Designing a minibinder against a BLUF domain-containing protein

How does a small protein cover a broad, oily surface that has charged groups along its edges? Nonpolar side chains gain from being hidden from water, whereas charges are costly to bury without a partner. Our target, a BLUF domain-containing protein from Sphingomonas daechungensis, poses this problem at a site spread over strands, helices and loops. Every structure and binding outcome here is predicted by computation, and none is measured in an assay.

Target sequence: MQLTSVTYTSLARANLPQAELETIQELSRAQNRAADITGLLVFNGTHFLQVVEGPERAIQGLIDRLRQDPRHSGFEIRDQRKVVSRSFPDWQMELIQVAPSLFEAREAIVDCLPDTVSDVIHMRLLRMTELISTISFQN

Starting binder, 86 residues: QERYSFFYFSDPERAREFARSALRFLLDLAEFYGSRRAERIARDLLDALDRGEVSFDDDPDGISLVDVIALFLYILDYIFRRYPRR

Modelled complex:
């Protein structure tokens, strides 16, 4: 059986309720378990980004349904690859909601990283809080 | 059992597991698209995580799951901007 990995972005419907987001996750989790699909779903307040992994036919069927789902628009596949193994084998579908610029803990990340981690990585971690709210999944 | 929708600060072991998965995905993606910079960043972080050199405790001085998610999205956006869909 060939595993396929797909990453897509889309624009969520305006004013999507929190309860509907939770329903989307619960329904996705049940459907994905039945179809042997794993991955994650990220919602940043305006856009969805989803990674899905599984058997090619199951993934194609899911994509066909997602293209017709009125809860979002602007569906765009950003990456589609055949893969040897899953990246998220223990994640049947987790909704991750990202809040803008969150935590003083980010300023302390450098102090918690080992000295063997490169300076480039330290600098990027320090700046991530300022960039997360401006990340757009549509170019 | 807690819902996973909006909590990623309640369990450092789950955060570590997710971080490993996310960094492995980024590494595979960076290698596929030939992004040496993204590959180096993902590899360095994955190596540090595997050596126990990154903390995901709820300590305010530690790296949280939100930090890992932010890094994941940042590197992913970088790759998608530099290597548009072919």
């Amino acid at each position: 059986m060939q595993l396929t990995s797909v990453t897509y972005t889309s624009l969520a419907r305006a004013n999507l309720p929190q309860a509907e987001l939770e329903t989307i996750q619960e329904l996705s989790r049940a459907q994905n378990r039945a179809a042997d699909i794993t991955g994650l779903l990220v919602f940043n307040g305006t856009h969805f980004l989803q990674v899905v992994e599984g058997p090619e036919r199951a993934i194609q069927g899911l994509i066909d349904r997602l293209r017709q789902d009125p809860r979002h628009s602007g569906f765009e596949i950003r990456d589609q690859r055949k893969v040897v193994s899953r990246s998220f084998p223990d994640w049947q579908m987790e909704l991750i909601q990202v809040a803008p610029s969150l935590f003083e803990a980010r300023e302390a990340i450098v102090d918690c990283l080992p000295d063997t981690v490169s300076d480039v990585i330290h600098m990027r971690l320090l700046r991530m809080t300022e960039l997360i709210s401006t990340i757009s999944f549509q170019n | 059992q807690e819902r996973y929708s909006f909590f990623y600060f309640s369990d450092p072991e789950r955060a570590r597991e997710f971080a490993r998965s996310a960094l492995r995905f980024l590494l595979d993606l960076a290698e596929f698209y030939g992004s040496r910079r993204a590959e180096r960043i993902a590899r360095d972080l994955l190596d540090a995580l595997d050596r126990g050199e990154v903390s995901f405790d709820d300590d305010p001085d530690g790296i949280s799951l939100v930090d890992v998610i932010a890094l994941f999205l940042y590197i992913l956006d970088y790759i998608f901007r530099r290597y548009p869909r072919r």

The starting binder meets the target mainly through helix 2, which carries Phe18 and Phe25, and helix 4, which carries Leu73, Tyr74, Leu76 and Phe80. Each mutant is made from the best design so far, the incumbent, and judged against it. Swaps come in groups, so an outcome belongs to the whole group. Residues are the binder's unless identified as the target's.

1. With D28A, R37E and F80R, predicted binding goes down sharply. No reliable complex emerges, so we must reason from the old contacts. Asp28 only grazes the target, and Arg37 sits near target Arg124, where reversing its charge ought to relieve repulsion. Phe80 lies against target Thr7, Arg78 and Asp79, so a plausible cost is replacing its ring with a positive charge beside a target arginine. The starting design remains the incumbent.

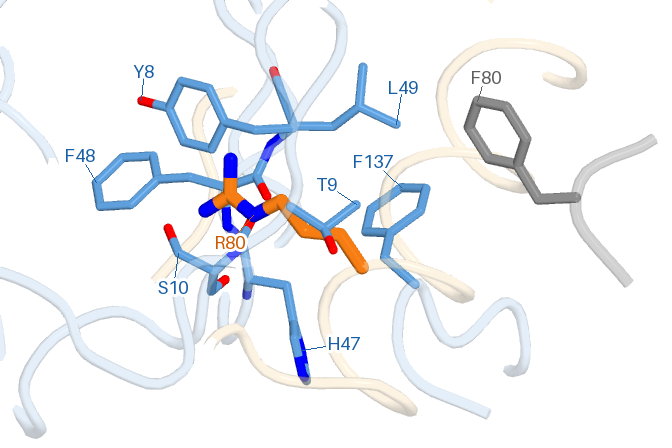
F80R laid onto the earlier design's pose near target Thr9, His47, Leu49 and Phe137, with the old side chain gray, the new one orange and target residues blue. Only one of the repeated predictions is pictured each time, with dashes for its possible hydrogen bonds; only those that persist from model to model count as bonds in the text.

2. Upon D67E and L76E, the complex is predicted to form far less readily. In the incumbent, these helix 4 positions touch target Ile109 and Leu49, respectively, but the mutant cannot be placed with confidence. D67E merely lengthens an acid, while L76E brings a carboxylate to a hydrocarbon contact, making it the likelier source of trouble. Neither swap is kept.

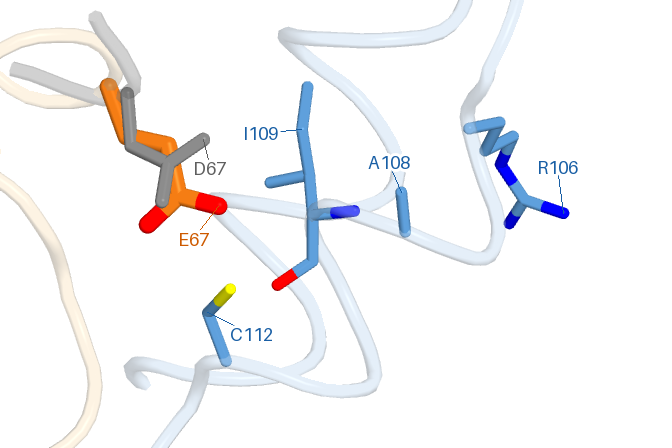
D67E with target Arg106, Ala108, Ile109 and Cys112.

3. The swaps are Y8I, F25Y, I41K and R81W, and the computed verdict is strongly destabilizing for binding. Tyr8 and Arg81 have little to do with the target, but Phe25 nestles against target Val51, Ser87 and Phe88, and Ile41 on helix 3 meets target Ile121. Adding a hydroxyl and a charge to these largely nonpolar contacts may be costly, though there is no dependable mutant complex to inspect.

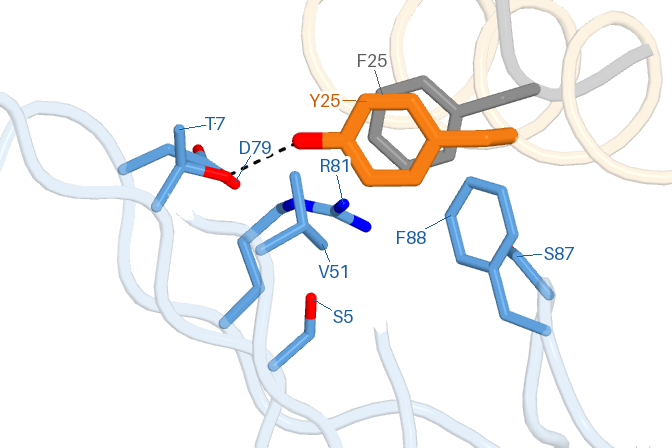
F25Y with target Val51, Asp79, Ser87 and Phe88.

4. The effect of F6Y, Y8H, F80M and R81N on predicted binding, judged against the incumbent, is a reduction. On helix 1, Tyr6 makes a backbone hydrogen bond with target Gln97 and touches target Val98 instead of Leu95, while position 8 stays disengaged. Asn81 gains a hydrogen bond to target Arg78. However, Met80 lacks the old ring's contact with target Asp79, and Val66 leaves target Leu102 as the binder shifts. New hydrogen bonds need not repay lost packing.

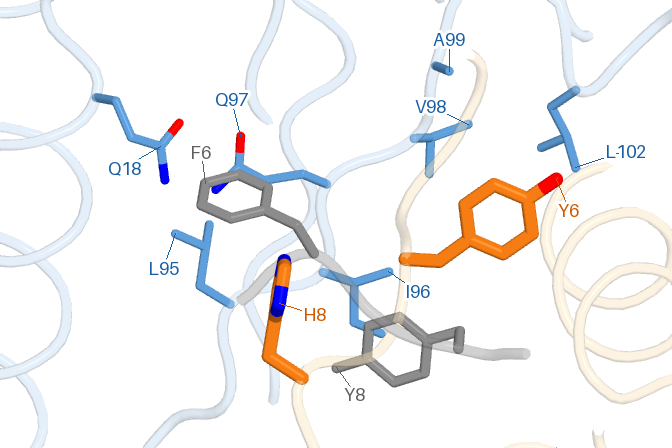
F6Y and Y8H with target Leu95, Gln97, Val98 and Leu102.

5. With Y4R, F18Y and A22Y, modelled binding falls steeply. Tyr4 has no lasting partner in the incumbent, Phe18 sits among target Leu40, Trp91 and Ile96, and Ala22 just reaches target Phe88. Tyrosines one helical turn apart may crowd this patch or bury unpaired hydroxyls, but the mutant's placement is too uncertain to tell.

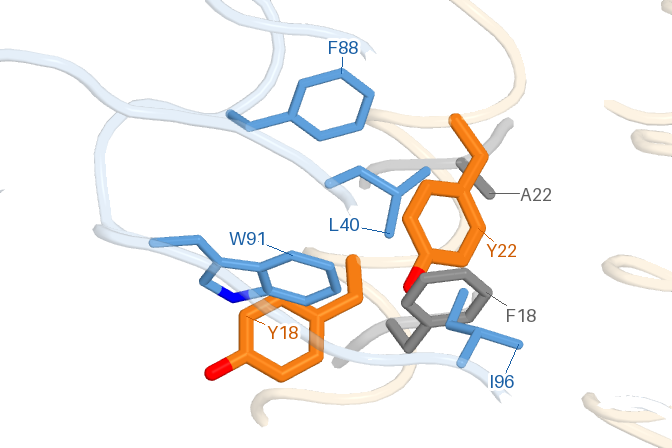
F18Y and A22Y with target Leu40, Phe88, Trp91 and Ile96.

6. Upon S21G, F32M and F80L, the complex is expected to form much less readily, and no convincing arrangement is found. Glycine removes the Ser21 hydroxyl at a position that hydrogen-bonds to the backbone of target Ser87, and it tends to loosen helices. The other swaps remove rings that rest against target Arg81 (Phe32) and target Thr7, Arg78 and Asp79 (Phe80). Any of these changes could contribute.

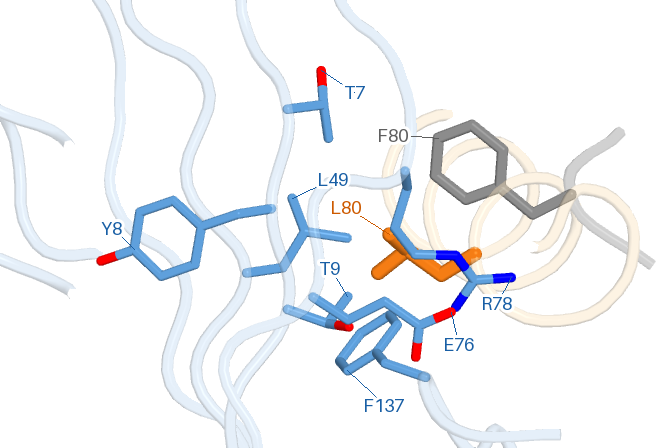
F80L laid onto the earlier design's pose, with target Thr7, Leu49, Arg78 and Phe137.

7. For E17D, E53D and L73E, the predicted verdict is destabilizing for binding. Glu17 only brushes target Trp91, whereas Glu53, in a loop, touches target Pro114 and hydrogen-bonds to target Thr116, which a shorter acid might not reach. Leu73 lies against target Val42 and Phe137, unpromising neighbours for a charge. These are inferences from the incumbent, since the mutant's bound geometry is unresolved.

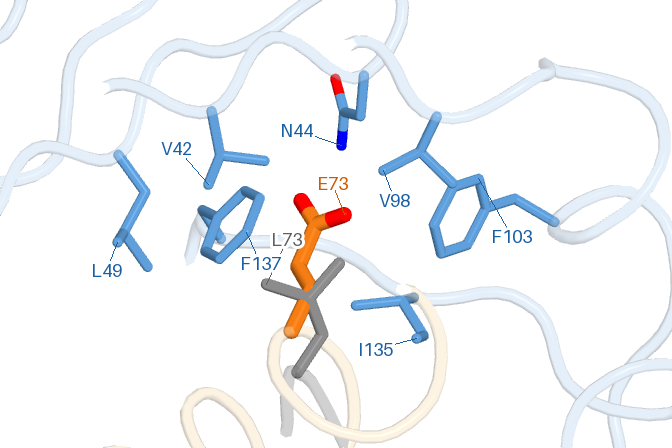
L73E with target Val42, Leu49, Phe103 and Phe137.

8. The effect of R3Q and E17M on computed binding is an improvement. Near the N terminus, Gln3 lightly touches target Gln97, where Arg3 had no regular partner. On helix 2, Met17 settles against target Asp90, replacing a glutamate that only skimmed target Trp91. Removing a negative charge near that aspartate plausibly helps, although the binder also shifts and neither swap is tested alone. This mutant becomes the incumbent.

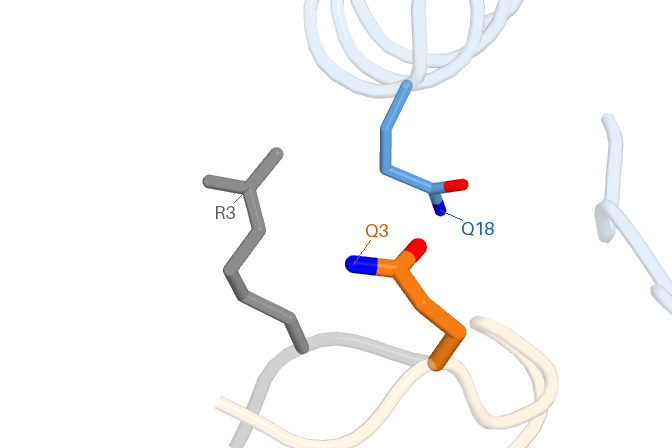
R3Q with target Gln18, the old binder laid onto the new pose.

9. With F6Y, L76Q and Y78L, predicted binding drops a long way, leaving no trustworthy complex. In the incumbent, Phe6 touches target Glu22 and Leu95, Tyr78 makes no consistent contact, and Leu76 meets target Leu49. Glutamine is uncharged, so this result and mutant 2 together suggest that polarity itself may be unwelcome at position 76. The swaps are discarded.

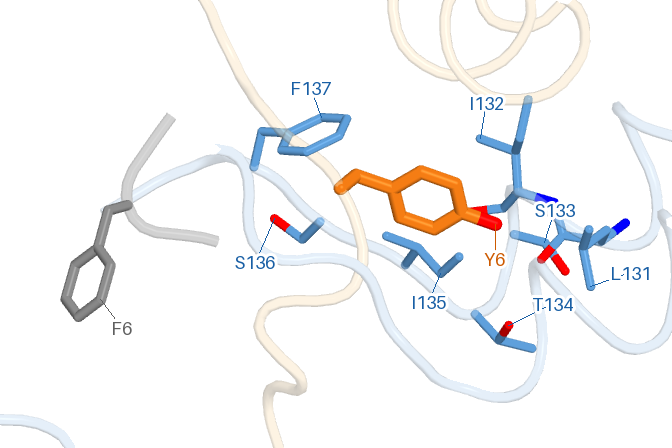
F6Y laid onto the earlier design's pose, with target Leu131, Ile132, Ile135 and Phe137.

10. Upon A22M, D61P and R85L, the modelled complex forms more readily. Met22 rests against target Phe88, which alanine scarcely reached, and a flexible nonpolar chain may fit here more easily than the tyrosine of mutant 5. Leu85 stays against target Ile77, giving up the arginine's hydrogen bond to that backbone and its contact with target Arg78. Loop position 61 has no steady partner before or after, so contacts reveal no role for the proline. The binder shifts, Phe18 gains target Glu94, and all three swaps are carried forward.

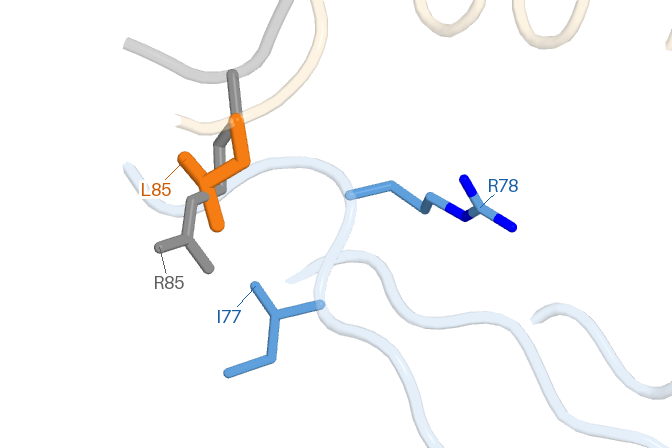
R85L with target Ile77 and Arg78, the old binder laid onto the new pose.

11. The swaps are R14L, V54T and Y74Q, and the computed verdict is strongly destabilizing for binding. Position 14 remains marginal and position 54 remains out of contact. Tyr74 lies against target Leu131 and Ile135, whereas Gln74 meets target Ile109 and Ile132, putting a polar amide among hydrocarbons. As the binder moves, Phe6, Phe7 and Met17 lose target Gln97, Ile96 and Asp90, respectively, so the cost may be spread widely. The incumbent stands.

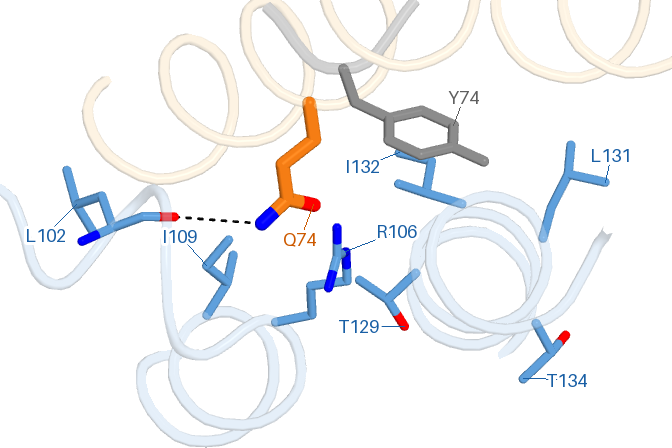
Y74Q with target Ile109, Leu131 and Ile132.

12. The effect of F18S, M22Y, D67N and L71I on predicted binding is a large reduction, with no credible bound structure. Serine is too small and polar to replace Phe18 against target Leu40, Phe88, Trp91, Glu94 and Ile96, and tyrosine may again fit poorly beside target Phe88. On helix 4, Asp67 hardly engages the target, while branching at position 71 could disturb the contact with target Met128. Nothing is retained.

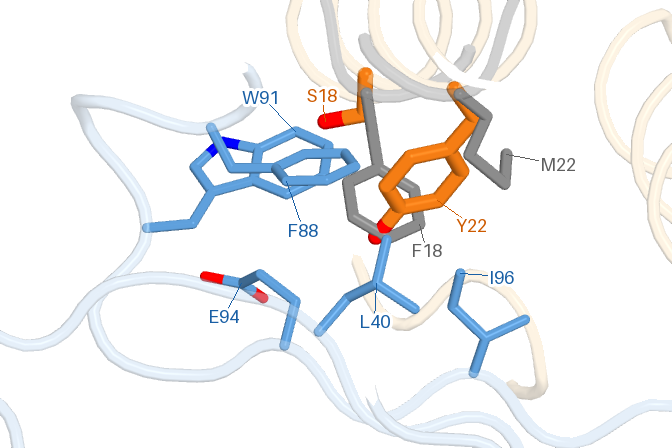
F18S and M22Y with target Leu40, Phe88, Trp91, Glu94 and Ile96.

13. With M17R, F18L, G62Q and A70Y, predicted binding goes up. Ala70 reaches only target Ile132, but Tyr70 also spans target Val98, Leu102 and Phe103, apparently filling unused nonpolar space. Arg17 forms a salt bridge with target Asp90, and Gln62, at a previously idle loop position, touches target Pro114 and hydrogen-bonds to target Thr116. Leu18 covers less than phenylalanine but keeps target Phe88 and Trp91. In the shifted complex Arg14 pairs with target Glu94, although Arg14 and Arg40 approach the like charges of target Arg29 and Arg124, respectively, and Phe6 loosens from target Gln97. All four swaps enter the incumbent, with their separate contributions unknown.

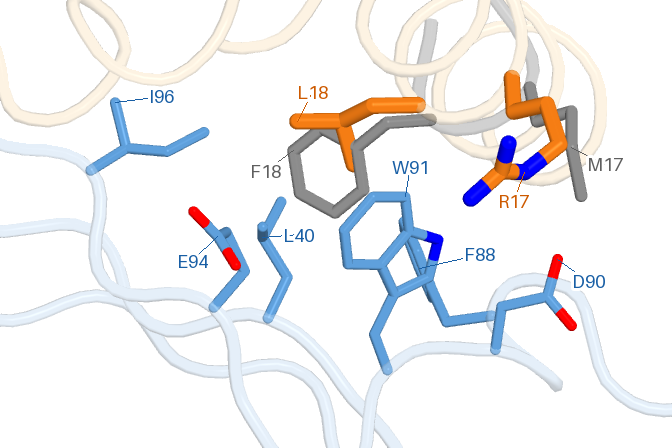
F18L and M17R with target Leu40, Phe88, Asp90 and Trp91.

14. Upon F32Y, I63L and R82N, the complex is predicted to form about as readily as before. Tyr32 keeps a ring against target Arg81, and position 82 has no regular partner either way. Leu63 loses the isoleucine's contact with target Leu125, while Leu85 trades target Arg78 for target Asp79. These changes appear either minor or mutually cancelling, and mutant 13 remains the incumbent.

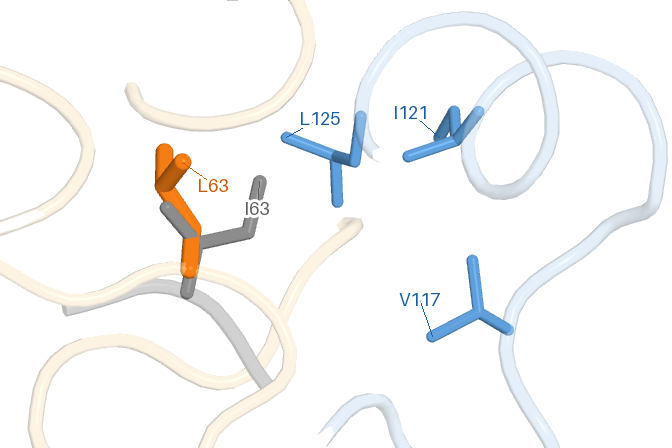
I63L with target Val117, Ile121 and Leu125.

15. For R40T, D44E, I63V and L71R, the modelled verdict is destabilizing for binding. None of the new side chains holds a steady contact. Removing Arg40 relieves a like-charge encounter with target Arg124 but also removes packing there, and position 44 loses its faint touch on the same target helix. Positions 63 and 71 release target Leu125 and Met128. The binder shifts, bringing Tyr8 to target Glu94 but drawing Ile41 from target Arg124 and Gln62 from target Pro114. Reduced coverage of the target's helical side is a likely explanation.

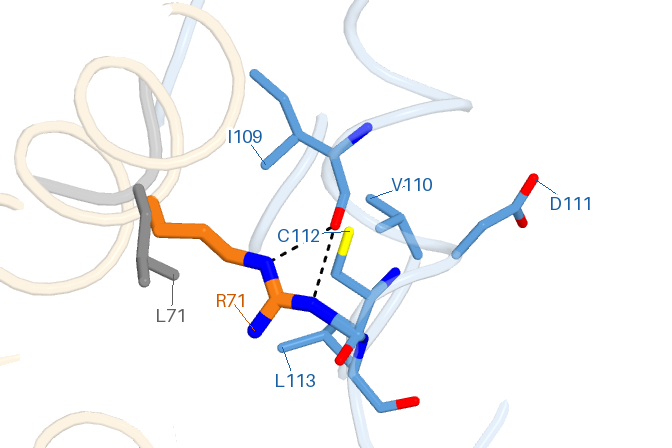
L71R with target Ile109, Cys112 and Leu113, the old binder laid onto the new pose.

16. The effect of L76K and L85I on computed binding, judged against the incumbent, is a reduction. Lys76 still reaches target Leu49 but brings its charge near target Arg106. Ile85 keeps target Ile77 and Arg78 and adds target Asp79, while a shift separates Phe9 from target Glu94 and Leu18 from target Phe88. Acidic, neutral polar and basic replacements for Leu76 have now all appeared in losing mutants, suggesting a preference for hydrocarbon there.

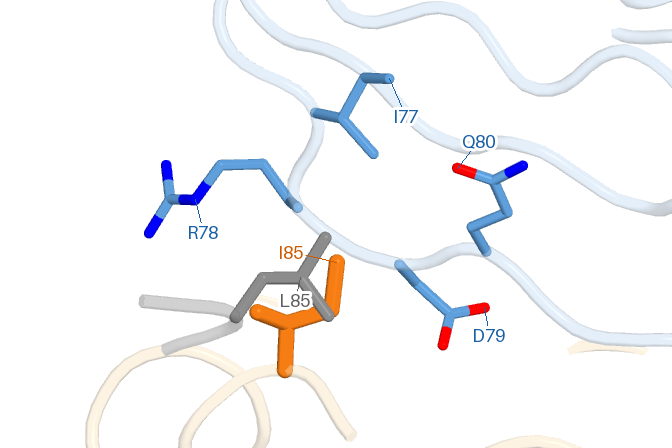
L85I with target Ile77, Arg78, Asp79 and Gln80.

17. With Y4F, F6Y, I41V and I63L, predicted binding stays about level. Phe4 still touches target Ala99 but lacks the tyrosine's hydrogen bond to that backbone and its contacts with target Val98 and Leu102. Val41 leaves target Arg124, Leu63 leaves target Leu125, and Leu71 and Tyr74 slip from target Met128 and Leu131. In return, Tyr6 sits more firmly on target Gln97 and Leu85 gains target Asp79. The contacts do not readily explain so even a result. The incumbent is unchanged.

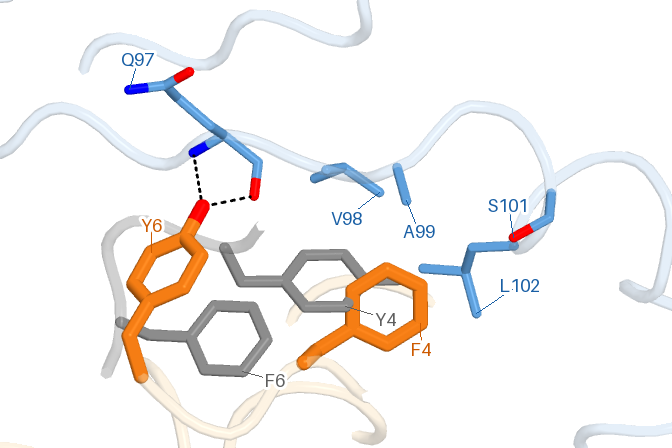
Y4F and F6Y with target Gln97, Val98, Ala99 and Leu102, the old binder laid onto the new pose.

18. Upon I41T, Q62L and F80Y, the complex is expected to form less readily. Thr41 stays against target Arg124 and adds a hydrogen bond to it. Leu62 touches target Leu113 and Pro114 but forfeits the hydrogen bond to target Thr116, and Tyr80 keeps the phenylalanine's neighbours. The cost may lie in that lost bond or farther away, where Phe9, Leu18 and Tyr74 lose target Glu94, Phe88 and Met128, respectively, despite gains at Leu29 and Leu85.

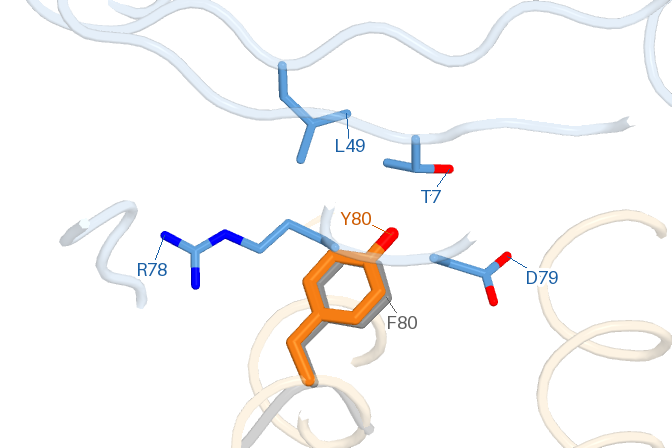
F80Y with target Thr7, Leu49, Arg78 and Asp79.

19. The swaps are F25H, Y74F and F80N, and the predicted verdict is strongly destabilizing for binding. His25 hydrogen-bonds to target Ser87 but no longer reaches target Val51. Phe74 keeps target Ile132 while losing target Met128 and Leu131, and Asn80 retains only target Arg78. The binder shifts and picks up contacts elsewhere, but these apparently cannot offset the thinner packing at all three positions.

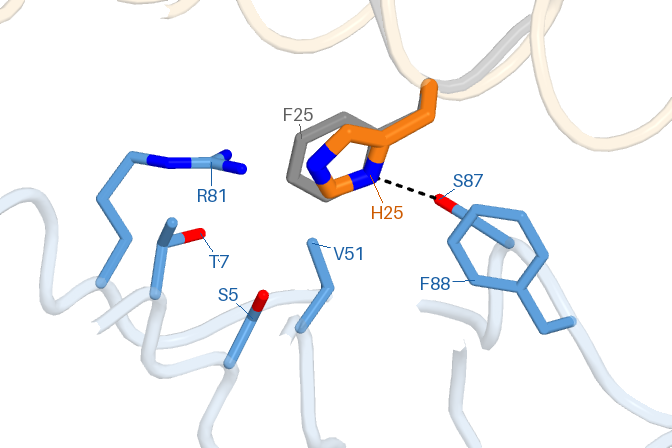
F25H with target Val51, Arg81, Ser87 and Phe88.

The best design overall is mutant 13, which is predicted to bind far better than the start and has a confidently modelled interface. Its net swaps are R3Q, E17R, F18L, A22M, D61P, G62Q, A70Y and R85L.

Final sequence: QEQYSFFYFSDPERARRLARSMLRFLLDLAEFYGSRRAERIARDLLDALDRGEVSFDDDPPQISLVDVIYLFLYILDYIFRRYPLR

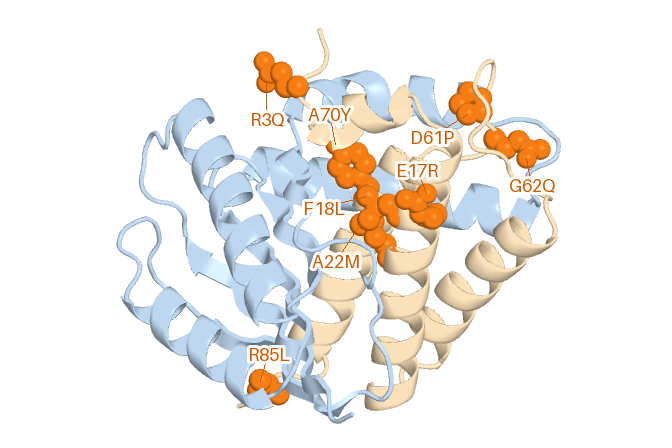
The whole final complex, with the target pale blue, the binder pale orange and side chains that differ from the start as orange spheres.

What does this target want from a binder? The predictions favor a broad nonpolar face built from helices 2 and 4. On helix 2, that means phenylalanine at 25 against target Val51 and Phe88, with hydrophobic side chains such as Leu18 and Met22 around target Phe88. On helix 4, it means large rings at 70 and 74 against the target's helices, leucines at 71, 73 and 76 against target Met128, Val42 and Leu49, and phenylalanine at 80 over the target's strands.

Around this face, the predictions favor polar groups with definite partners: Arg14 and Arg17 with target Glu94 and Asp90, and Ser21, Tyr33 and Gln62 with target Ser87, Asp79 and Thr116. Conservative swaps at 4, 6, 32, 41 and 63 appear tolerable. The predictions count against charges or small polar side chains within the nonpolar face, tyrosine at 22 and replacement of Phe80, though each lesson rests on grouped swaps. They also discourage giving up broad packing for an extra hydrogen bond.